Researcher: The target is a dodecin domain-containing protein from an Acidimicrobiia bacterium: MPDRLDSNAVKIIEIMGVSTKSYEEAVDHAVAKAAESINGITNVEIITQTATVRDGNVVRYEATVKLSFVVR

The starting binder is an antibody Fv: VH: EVQLVESGGGLVKPGGSLRLSCAASGFTFSDYYMHWVRQAPGKGLEWVSSIYPSSDTTYYADSVKGRFTISRDNSGNSLFLQMNSLRVEDTAVYYCARQHFDITQSIFFYLIDNWGQGTLVTVSS VL: QSVLTQTPSASGTPGQRVTISCSGSRSDIDSLLVYWFQQFPGAAPQLLIYRNDERASGVPARFSGSKSDTSASLAISGLRSEDEAHYYCAAFDLKKRVHVFGGGTKVTVL

Here is the predicted structure of the unmutated complex.
Amino acid sequence: MPDRLDSNAVKIIEIMGVSTKSYEEAVDHAVAKAAESINGITNVEIITQTATVRDGNVVRYEATVKLSFVVR
Amino acid sequence: EVQLVESGGGLVKPGGSLRLSCAASGFTFSDYYMHWVRQAPGKGLEWVSSIYPSSDTTYYADSVKGRFTISRDNSGNSLFLQMNSLRVEDTAVYYCARQHFDITQSIFFYLIDNWGQGTLVTVSS
Amino acid sequence: QSVLTQTPSASGTPGQRVTISCSGSRSDIDSLLVYWFQQFPGAAPQLLIYRNDERASGVPARFSGSKSDTSASLAISGLRSEDEAHYYCAAFDLKKRVHVFGGGTKVTVL
Repeated sequence: MPDRLDSNAVKIIEIMGVSTKSYEEAVDHAVAKAAESINGITNVEIITQTATVRDGNVVRYEATVKLSFVVR
Repeated sequence: EVQLVESGGGLVKPGGSLRLSCAASGFTFSDYYMHWVRQAPGKGLEWVSSIYPSSDTTYYADSVKGRFTISRDNSGNSLFLQMNSLRVEDTAVYYCARQHFDITQSIFFYLIDNWGQGTLVTVSS
Repeated sequence: QSVLTQTPSASGTPGQRVTISCSGSRSDIDSLLVYWFQQFPGAAPQLLIYRNDERASGVPARFSGSKSDTSASLAISGLRSEDEAHYYCAAFDLKKRVHVFGGGTKVTVL
């Protein structure tokens, strides 16, 4: 079945990626971690961006993403 | 206007070293993933190395691991490639490249959206 | 280990449609968004198509992209002499954390 039209189901997972440096690194960490065990990730959607703040400084960037991949 | 200007290429003998520089302007350099991509004369494009905005995370092609070091100076809007133990097969035009970045969208992209003019590295005895 | 394979050349006469294919030898391309560059002699590559089928700003509508299971295609309809260039497909391998490129296709306008 074609991967765009061939699946009766797409699995969606939510992962919060984290980084001490930036939101884009946080997103990339979530994607990289998921890609260790998941093939066929076709979409990444950023849901929320939050931060842990200490003494007026961001100490952790937090990005929650939905990852879509084809179930076979 | 996004500009990427490479410099530091030249002729070097096998086993020698060169340091490439890329001056960036027209965007907030510290926010962007940056890459070096090379093209041997008459050949296709080959990814060489990548560096994250934070400069702590770097990636290298297997062909250059242990010989090349990517780095950046975010306050000076500059990207660097230190090339050691050069080989004839490293002969190429080296491009500084910017990864597209748009976290204001609900979809995150992995693509190169801007290229410099390139600097030629020739490794010859 | 991912390799993007393109045929080395394609040709057409003015007004024809030329299609360039880009295929992966492994499942890596299934998890990736494919993008395309145009490169004229002596110049840097320029982004043409991204996210499989979206044109970069200023790219004429006669350029279109598509993707299936293991391959991506770039089509040039209404071929013009100024379209003579090398065309590269590219993608980001999510597992290996690297950008991969096809070998390029030289398009010749006859």

Where do they meet?

Modeller: Along a target helix carrying Glu24, Val27 and Asp28, the loop after it, and a strand running through Val44 and Ile46. Every structure and binding change here comes from computer prediction, not measurement. Numbering is sequential along each chain. Antibody residues are marked heavy or light, and unmarked residues are the target's.

Researcher: Heavy S54F replaces a serine that rests against Lys21 and hydrogen-bonds to Glu25. What does that do to complex formation?

Modeller: It is predicted to be disfavoured. The mutant has no reliable pose, but a bulky ring lacking the hydroxyl plausibly suits these charged neighbours poorly.

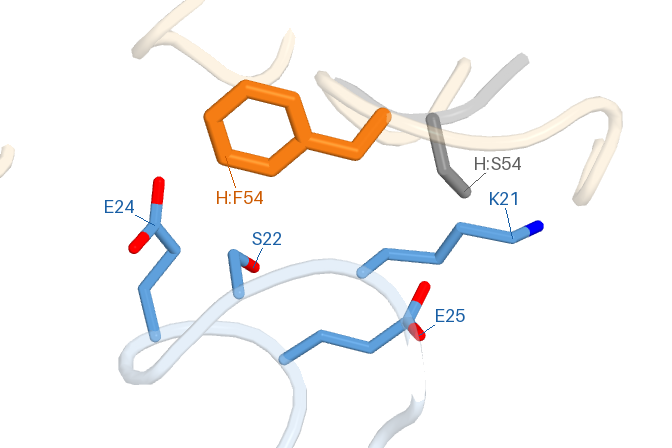
Heavy S54F overlaid on the earlier pose near Lys21, Glu24 and Glu25, with the old side chain gray, the new one orange and target residues blue. These views use one predicted model apiece and draw its polar contacts as dashes; some don't hold up in repeat predictions, and the text doesn't count them.

Researcher: Light L32S changes a leucine that just grazes Ile41. What is your verdict?

Modeller: Unfavourable; predicted binding goes down. No dependable pose emerges, and such a slight original contact hardly explains the loss.

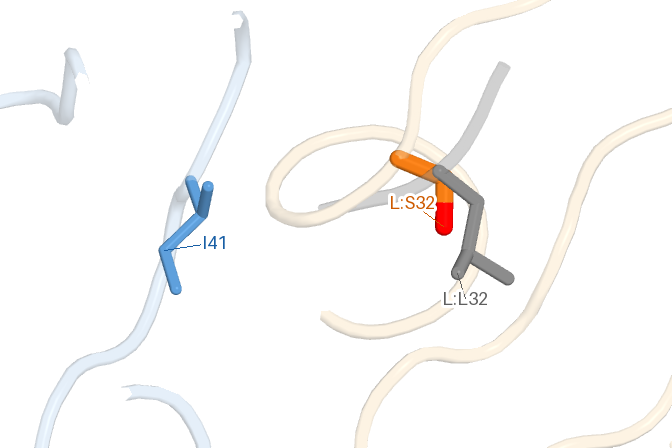
Light L32S beside target Ile41.

Researcher: Light R97N replaces an arginine that forms a salt bridge with Asp28 and lies against Ala32. Any binding benefit?

Modeller: None. It's a predicted liability. The new contacts are uncertain, but short, neutral asparagine cannot reproduce that charge pair, which probably accounts for it.

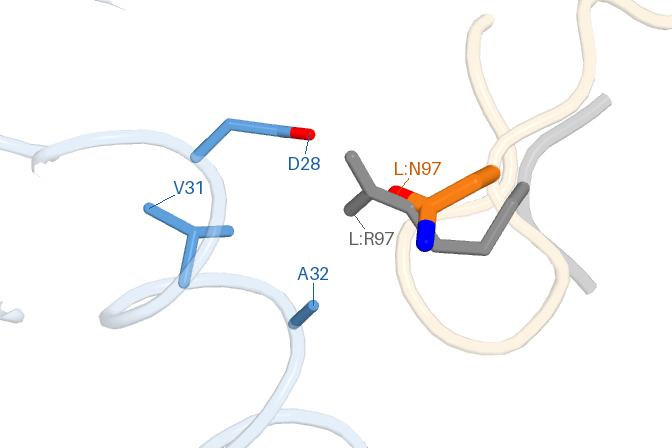
Light R97N overlaid on the earlier pose, with Asp28, Val31 and Ala32.

Researcher: Does the antibody bind better with light L32R, putting arginine where leucine brushes Ile41?

Modeller: No, worse in the prediction, and without a trustworthy pose. Small polar and long charged replacements both lose, suggesting a hydrophobic preference. The starting design remains the current lead.

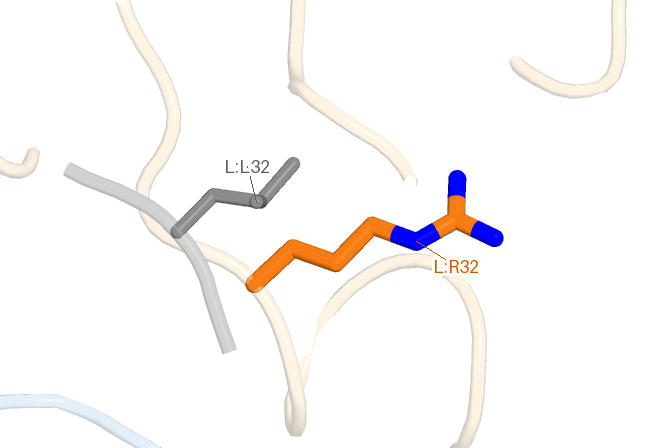
Light L32R, with no target residue close enough to draw.

Researcher: Heavy D102G removes an aspartate in CDR-H3 that has no stable target contact. How does complex formation respond?

Modeller: It is predicted to be strongly favoured, and this mutant becomes the current lead. Glycine makes no stable contact either, but the pose shifts and heavy Tyr33 stops packing against Asp28. The contacts don't explain the gain. Glycine may let the loop settle differently, or removing a negative charge may ease repulsion from the acidic helix.

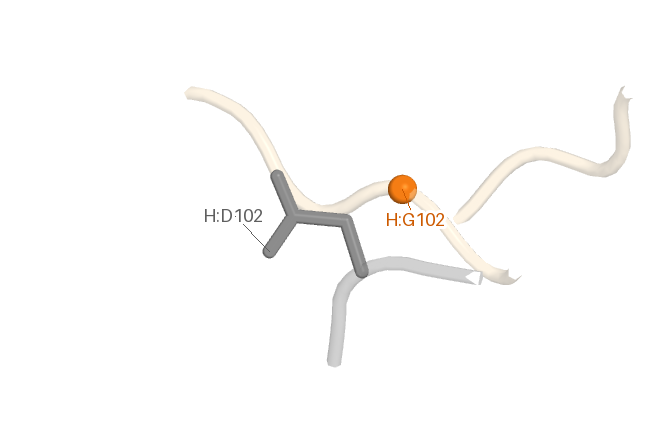
Heavy D102G, with no target residue within drawing range.

Researcher: Heavy S54D comes with light L33F. The serine now only skims Lys21, and the leucine has no persistent contact. Your verdict?

Modeller: Very favourable; predicted binding rises sharply, and both mutations join the current lead. Heavy Asp54 still skims Lys21, light Phe33 brushes Thr42 and Asn43, and heavy Tyr33 gains a hydrogen bond to Glu25. Attraction to the lysine or the ring's extra reach could help, but neither mutation can be credited alone.

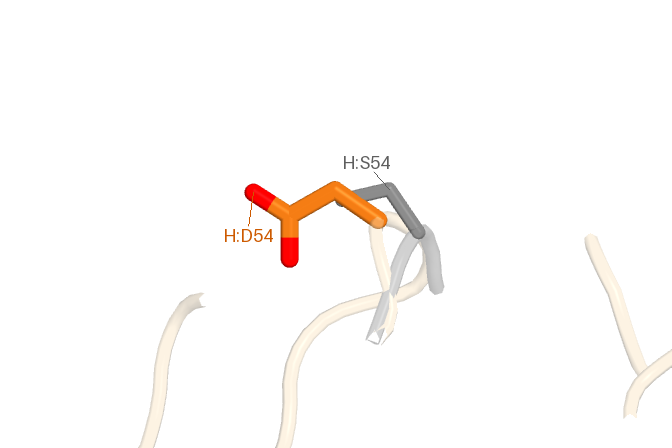
Heavy S54D, with the old binder overlaid on the new pose and no target residue near enough to draw.

Researcher: Heavy F101L replaces a ring lying against Glu24 and Asp28. Is there any benefit?

Modeller: Yes, a predicted benefit, and the current lead takes it on. Leucine keeps only the Glu24 contact. Heavy Tyr33 loses its bond to Glu25, heavy Ile107 its packing with Asn43, and heavy Tyr110 its packing with Val31. Those losses don't explain an improvement; perhaps the smaller side chain fits more easily beside the helix.

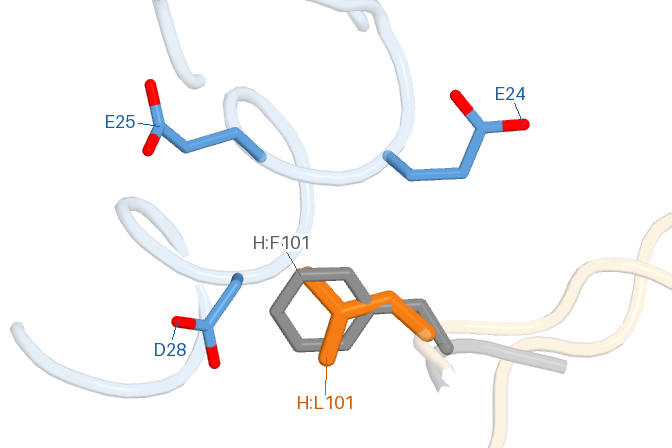
Heavy F101L with Glu24, Glu25 and Asp28.

Researcher: Light K95I replaces a lysine that hydrogen-bonds to Asn39 and the backbones of Ala35 and Ile38, while resting on Ala35 and Asn39. Is binding better?

Modeller: No, it is predicted to be far worse. Isoleucine only grazes Ala35 and Asn39. Heavy Ile103 gains contact with Tyr23, but heavy Ile107 leaves Glu45 and heavy Phe108 loses its backbone bond to Val44. Lysine's amine probably caps exposed carbonyls at the helix end, which a hydrocarbon cannot do.

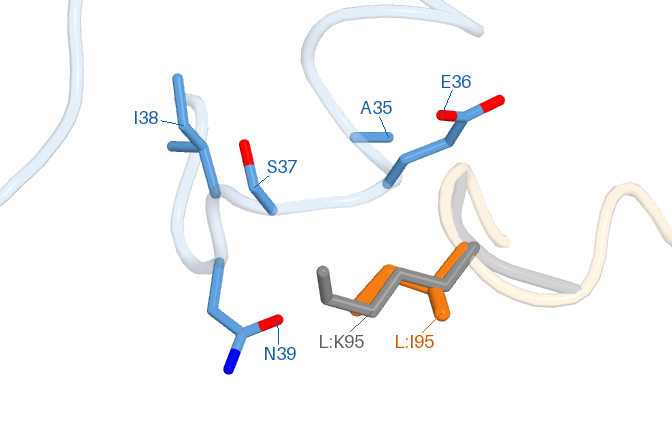
Light K95I beside the target stretch from Ala35 to Asn39.

Researcher: Light F33W enlarges a ring that now just brushes Asn43. What is the outcome for complex formation?

Modeller: It is predicted to be disfavoured. Tryptophan makes the same faint contact, so the interface offers no clear explanation. Its bulk may crowd neighbouring antibody loops.

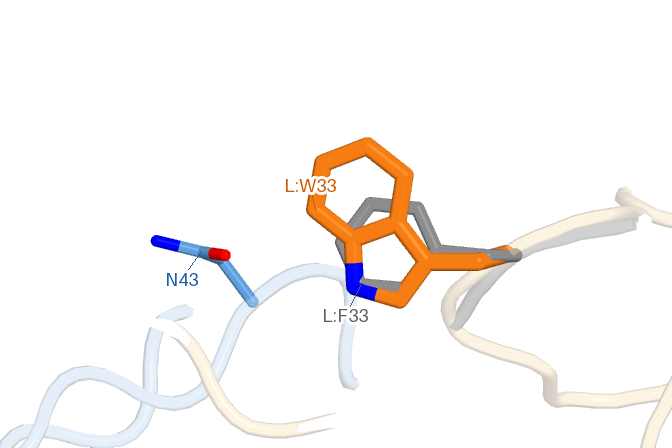
Light F33W beside Asn43.

Researcher: Heavy P53V is paired with light L94N. The proline skims Lys21 and Glu25, and the leucine sits against Ile41. What verdict would you give?

Modeller: Unfavourable; modelled binding drops. Valine keeps proline's faint contacts, while asparagine only grazes Val31, Ala35 and Ile41. Lost hydrophobic packing is a plausible cause, though this pair alone cannot assign blame.

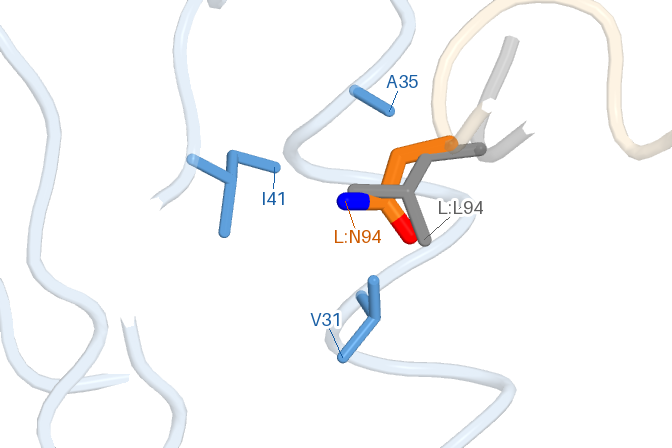
Light L94N with Val31, Ala35 and Ile41.

Researcher: In the current lead, light Leu32 nestles against Thr42, Asn43 and Val44. Any benefit from light L32D?

Modeller: None. It's a large predicted liability. Aspartate holds no steady contact, and heavy Ile107 loses Glu45. As with serine and arginine, a polar group seems a poor substitute for leucine's nonpolar surface.

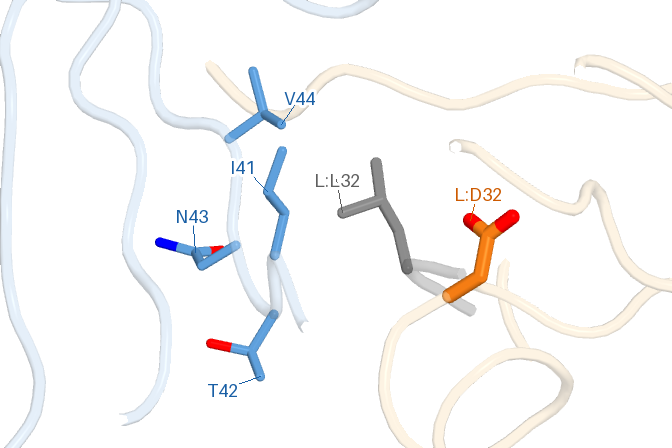
Light L32D beside target residues Ile41 to Val44.

Researcher: Heavy Phe108 contacts Val27, Asp28, Val31 and Val44, and shares a backbone hydrogen bond with Val44. Does heavy F108L bind better?

Modeller: No, much worse by prediction. Leucine keeps the backbone bond and the packing with Val27 and Val44, but loses Asp28 and Val31, while heavy Ile103 loses Glu24. The ring apparently spans the gap between helix and strand better.

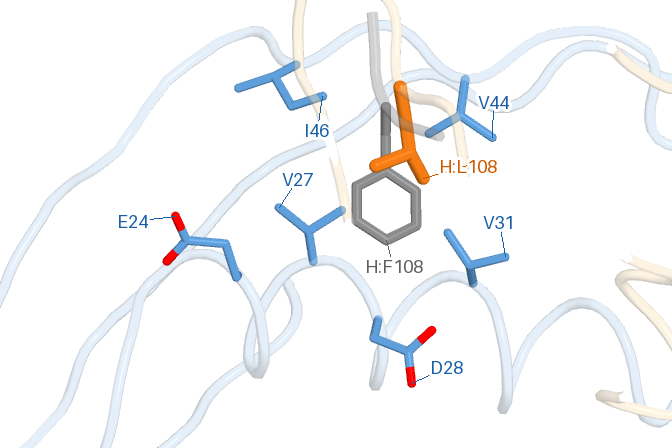
Heavy F108L among Val27, Asp28, Val31 and Val44.

Researcher: Heavy L101R and heavy F108Y change the leucine on Glu24 and that same ring. What do you predict for complex formation?

Modeller: It is predicted to be strongly disfavoured. Arginine packs and forms a salt bridge with Glu24. Tyrosine touches and hydrogen-bonds to Glu24, keeping Val27, Val44 and the backbone bond but losing Asp28 and Val31. The pose shifts, and heavy Tyr110 packs against Val31 instead of Asp28. The new polar bonds may not repay the cost of shedding water and disturbing the packing, though either mutation could be responsible.

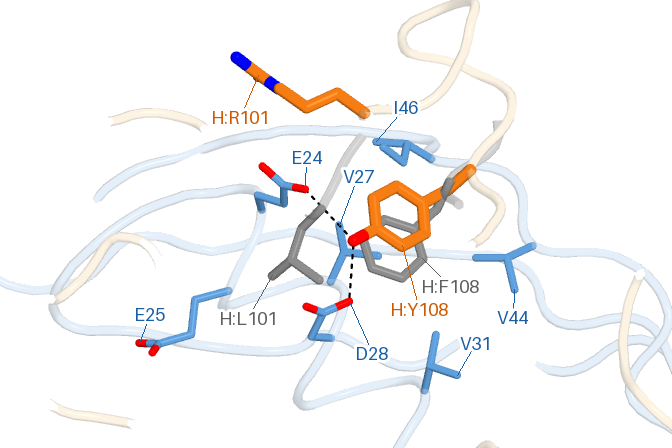
Heavy F108Y and heavy L101R with Glu24, Val27, Asp28, Val31 and Val44.

Researcher: Light D30T replaces an aspartate hydrogen-bonded to the Gly40 backbone. Your verdict?

Modeller: Neutral; predicted binding is about flat, so the current lead stays. Threonine has no lasting contact, and light Leu32 loses Val44. However, light Ser31 gains packing with Gly40 and a bond to the Ile41 backbone, and heavy Tyr110 regains Val31, which may compensate.

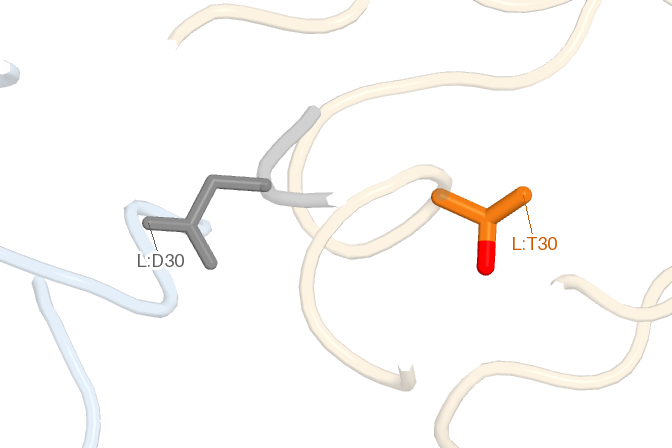
Light D30T, with the old binder overlaid on the new pose and no target residue in drawing range.

Researcher: Heavy I103G removes a side chain resting on Glu24 and Ile46. Any binding benefit?

Modeller: None. It's a severe predicted liability, with no reliable pose. Glycine probably gives up useful hydrophobic packing, and may make the loop too flexible next to heavy Gly102.

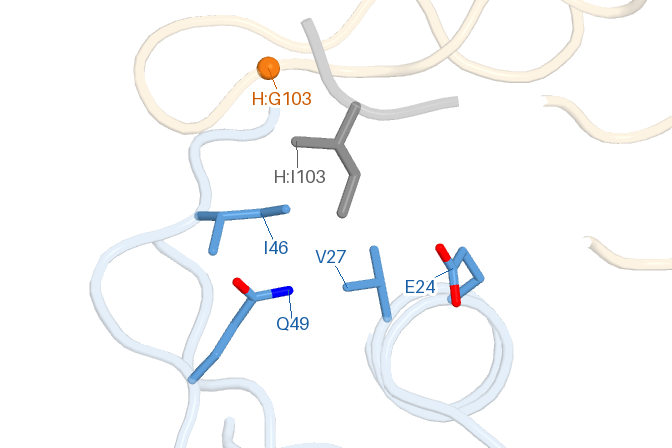
Heavy I103G with Glu24, Val27, Ile46 and Gln49.

Researcher: Does heavy P53V alone, at the proline skimming Lys21 and Glu25, give better binding?

Modeller: No, predicted binding is about the same, and the mutation is not kept. Valine makes the same faint contacts, and heavy Tyr33 regains its bond to Glu25. This points to light L94N as the likely cost in the earlier pair.

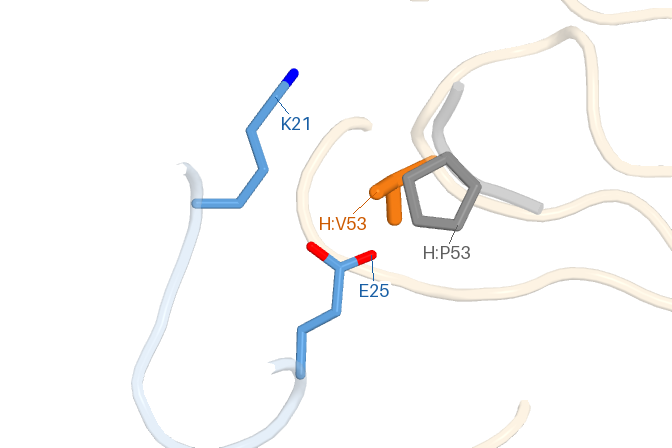
Heavy P53V beside Lys21 and Glu25.

Researcher: Heavy L101H and light D30Q replace the leucine on Glu24 and the aspartate bonded to Gly40. How does complex formation fare?

Modeller: It is predicted to be disfavoured. Histidine lies against Asp28 instead, glutamine only brushes Gly40 and Ile41, and heavy Tyr110 picks up Val31. Since light position 30 tolerates threonine, histidine may be the problem, but neither mutation is isolated.

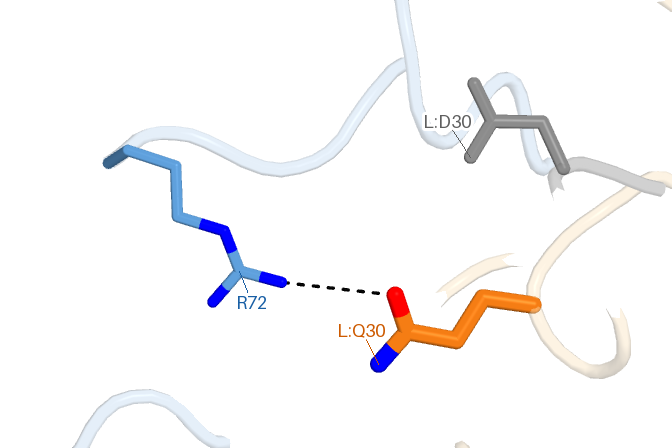
Light D30Q with target Arg72, the old binder overlaid on the new pose.

Researcher: Heavy P53T and light L32T replace the proline near Lys21 and Glu25 and the leucine against Thr42, Asn43 and Val44. What is the verdict?

Modeller: Very unfavourable; computed binding falls steeply. Heavy Thr53 packs and hydrogen-bonds with Glu25, heavy Tyr33 also meets Glu25, and light Lys95 adds a bond to the Glu36 backbone. Light Thr32, however, has no stable contact. That loss probably dominates, in keeping with the other replacements there.

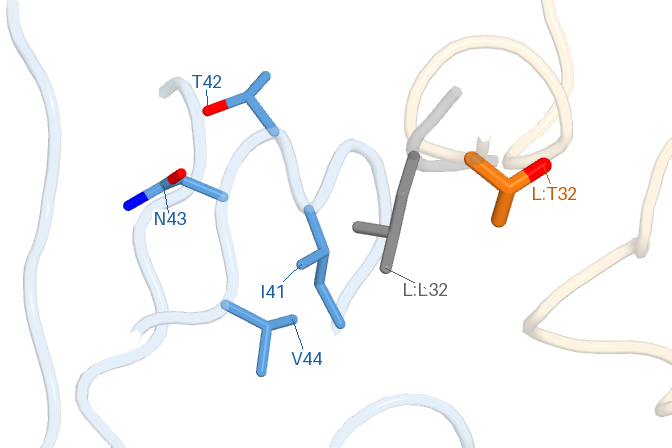
Light L32T with Ile41, Thr42, Asn43 and Val44.

Researcher: Which design is best overall?

Modeller: The one carrying heavy S54D, F101L and D102G with light L33F. It is predicted to bind far better than the start, with a confidently modelled interface. Its sequence is: VH: EVQLVESGGGLVKPGGSLRLSCAASGFTFSDYYMHWVRQAPGKGLEWVSSIYPDSDTTYYADSVKGRFTISRDNSGNSLFLQMNSLRVEDTAVYYCARQHLGITQSIFFYLIDNWGQGTLVTVSS VL: QSVLTQTPSASGTPGQRVTISCSGSRSDIDSLFVYWFQQFPGAAPQLLIYRNDERASGVPARFSGSKSDTSASLAISGLRSEDEAHYYCAAFDLKKRVHVFGGGTKVTVL

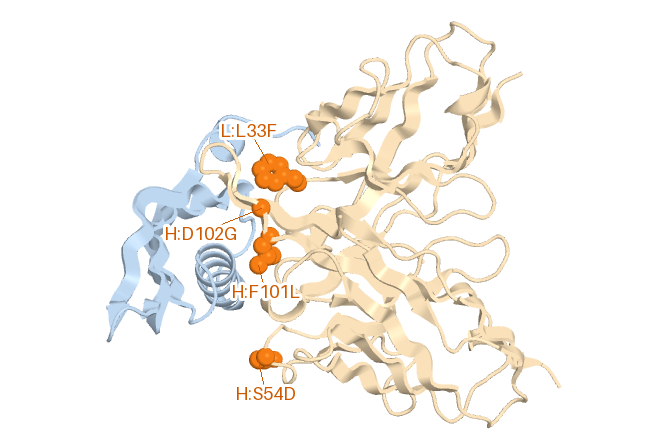
The whole final complex, with the target pale blue, the binder pale orange and side chains that differ from the start as orange spheres.

Researcher: What does this target want from a binder?

Modeller: The predictions favour a hydrophobic centre: heavy Phe108 between helix and strand, heavy Ile103 on Glu24 and Ile46, light Leu32 along the strand and, probably, light Leu94 on Ile41. Backbone hydrogen bonds join heavy Ser106 to Ile46 and heavy Phe108 to Val44.

Around that centre, they favour long, positive side chains: light Lys95 at the helix end and light Arg97 at Asp28, which also accepts hydrogen bonds from heavy Tyr33 and heavy Tyr110. Glycine is preferred to aspartate at heavy 102, and leucine to phenylalanine at heavy 101. Heavy Asp54 and light Phe33 are supported as a pair, while heavy 53 tolerates valine and light 30 threonine.

They argue against shrinking the central hydrophobic residues or making them polar, and against phenylalanine at heavy 54 or tryptophan at light 33. Mutants that gain hydrogen bonds or a salt bridge while giving up central packing are predicted to bind much worse.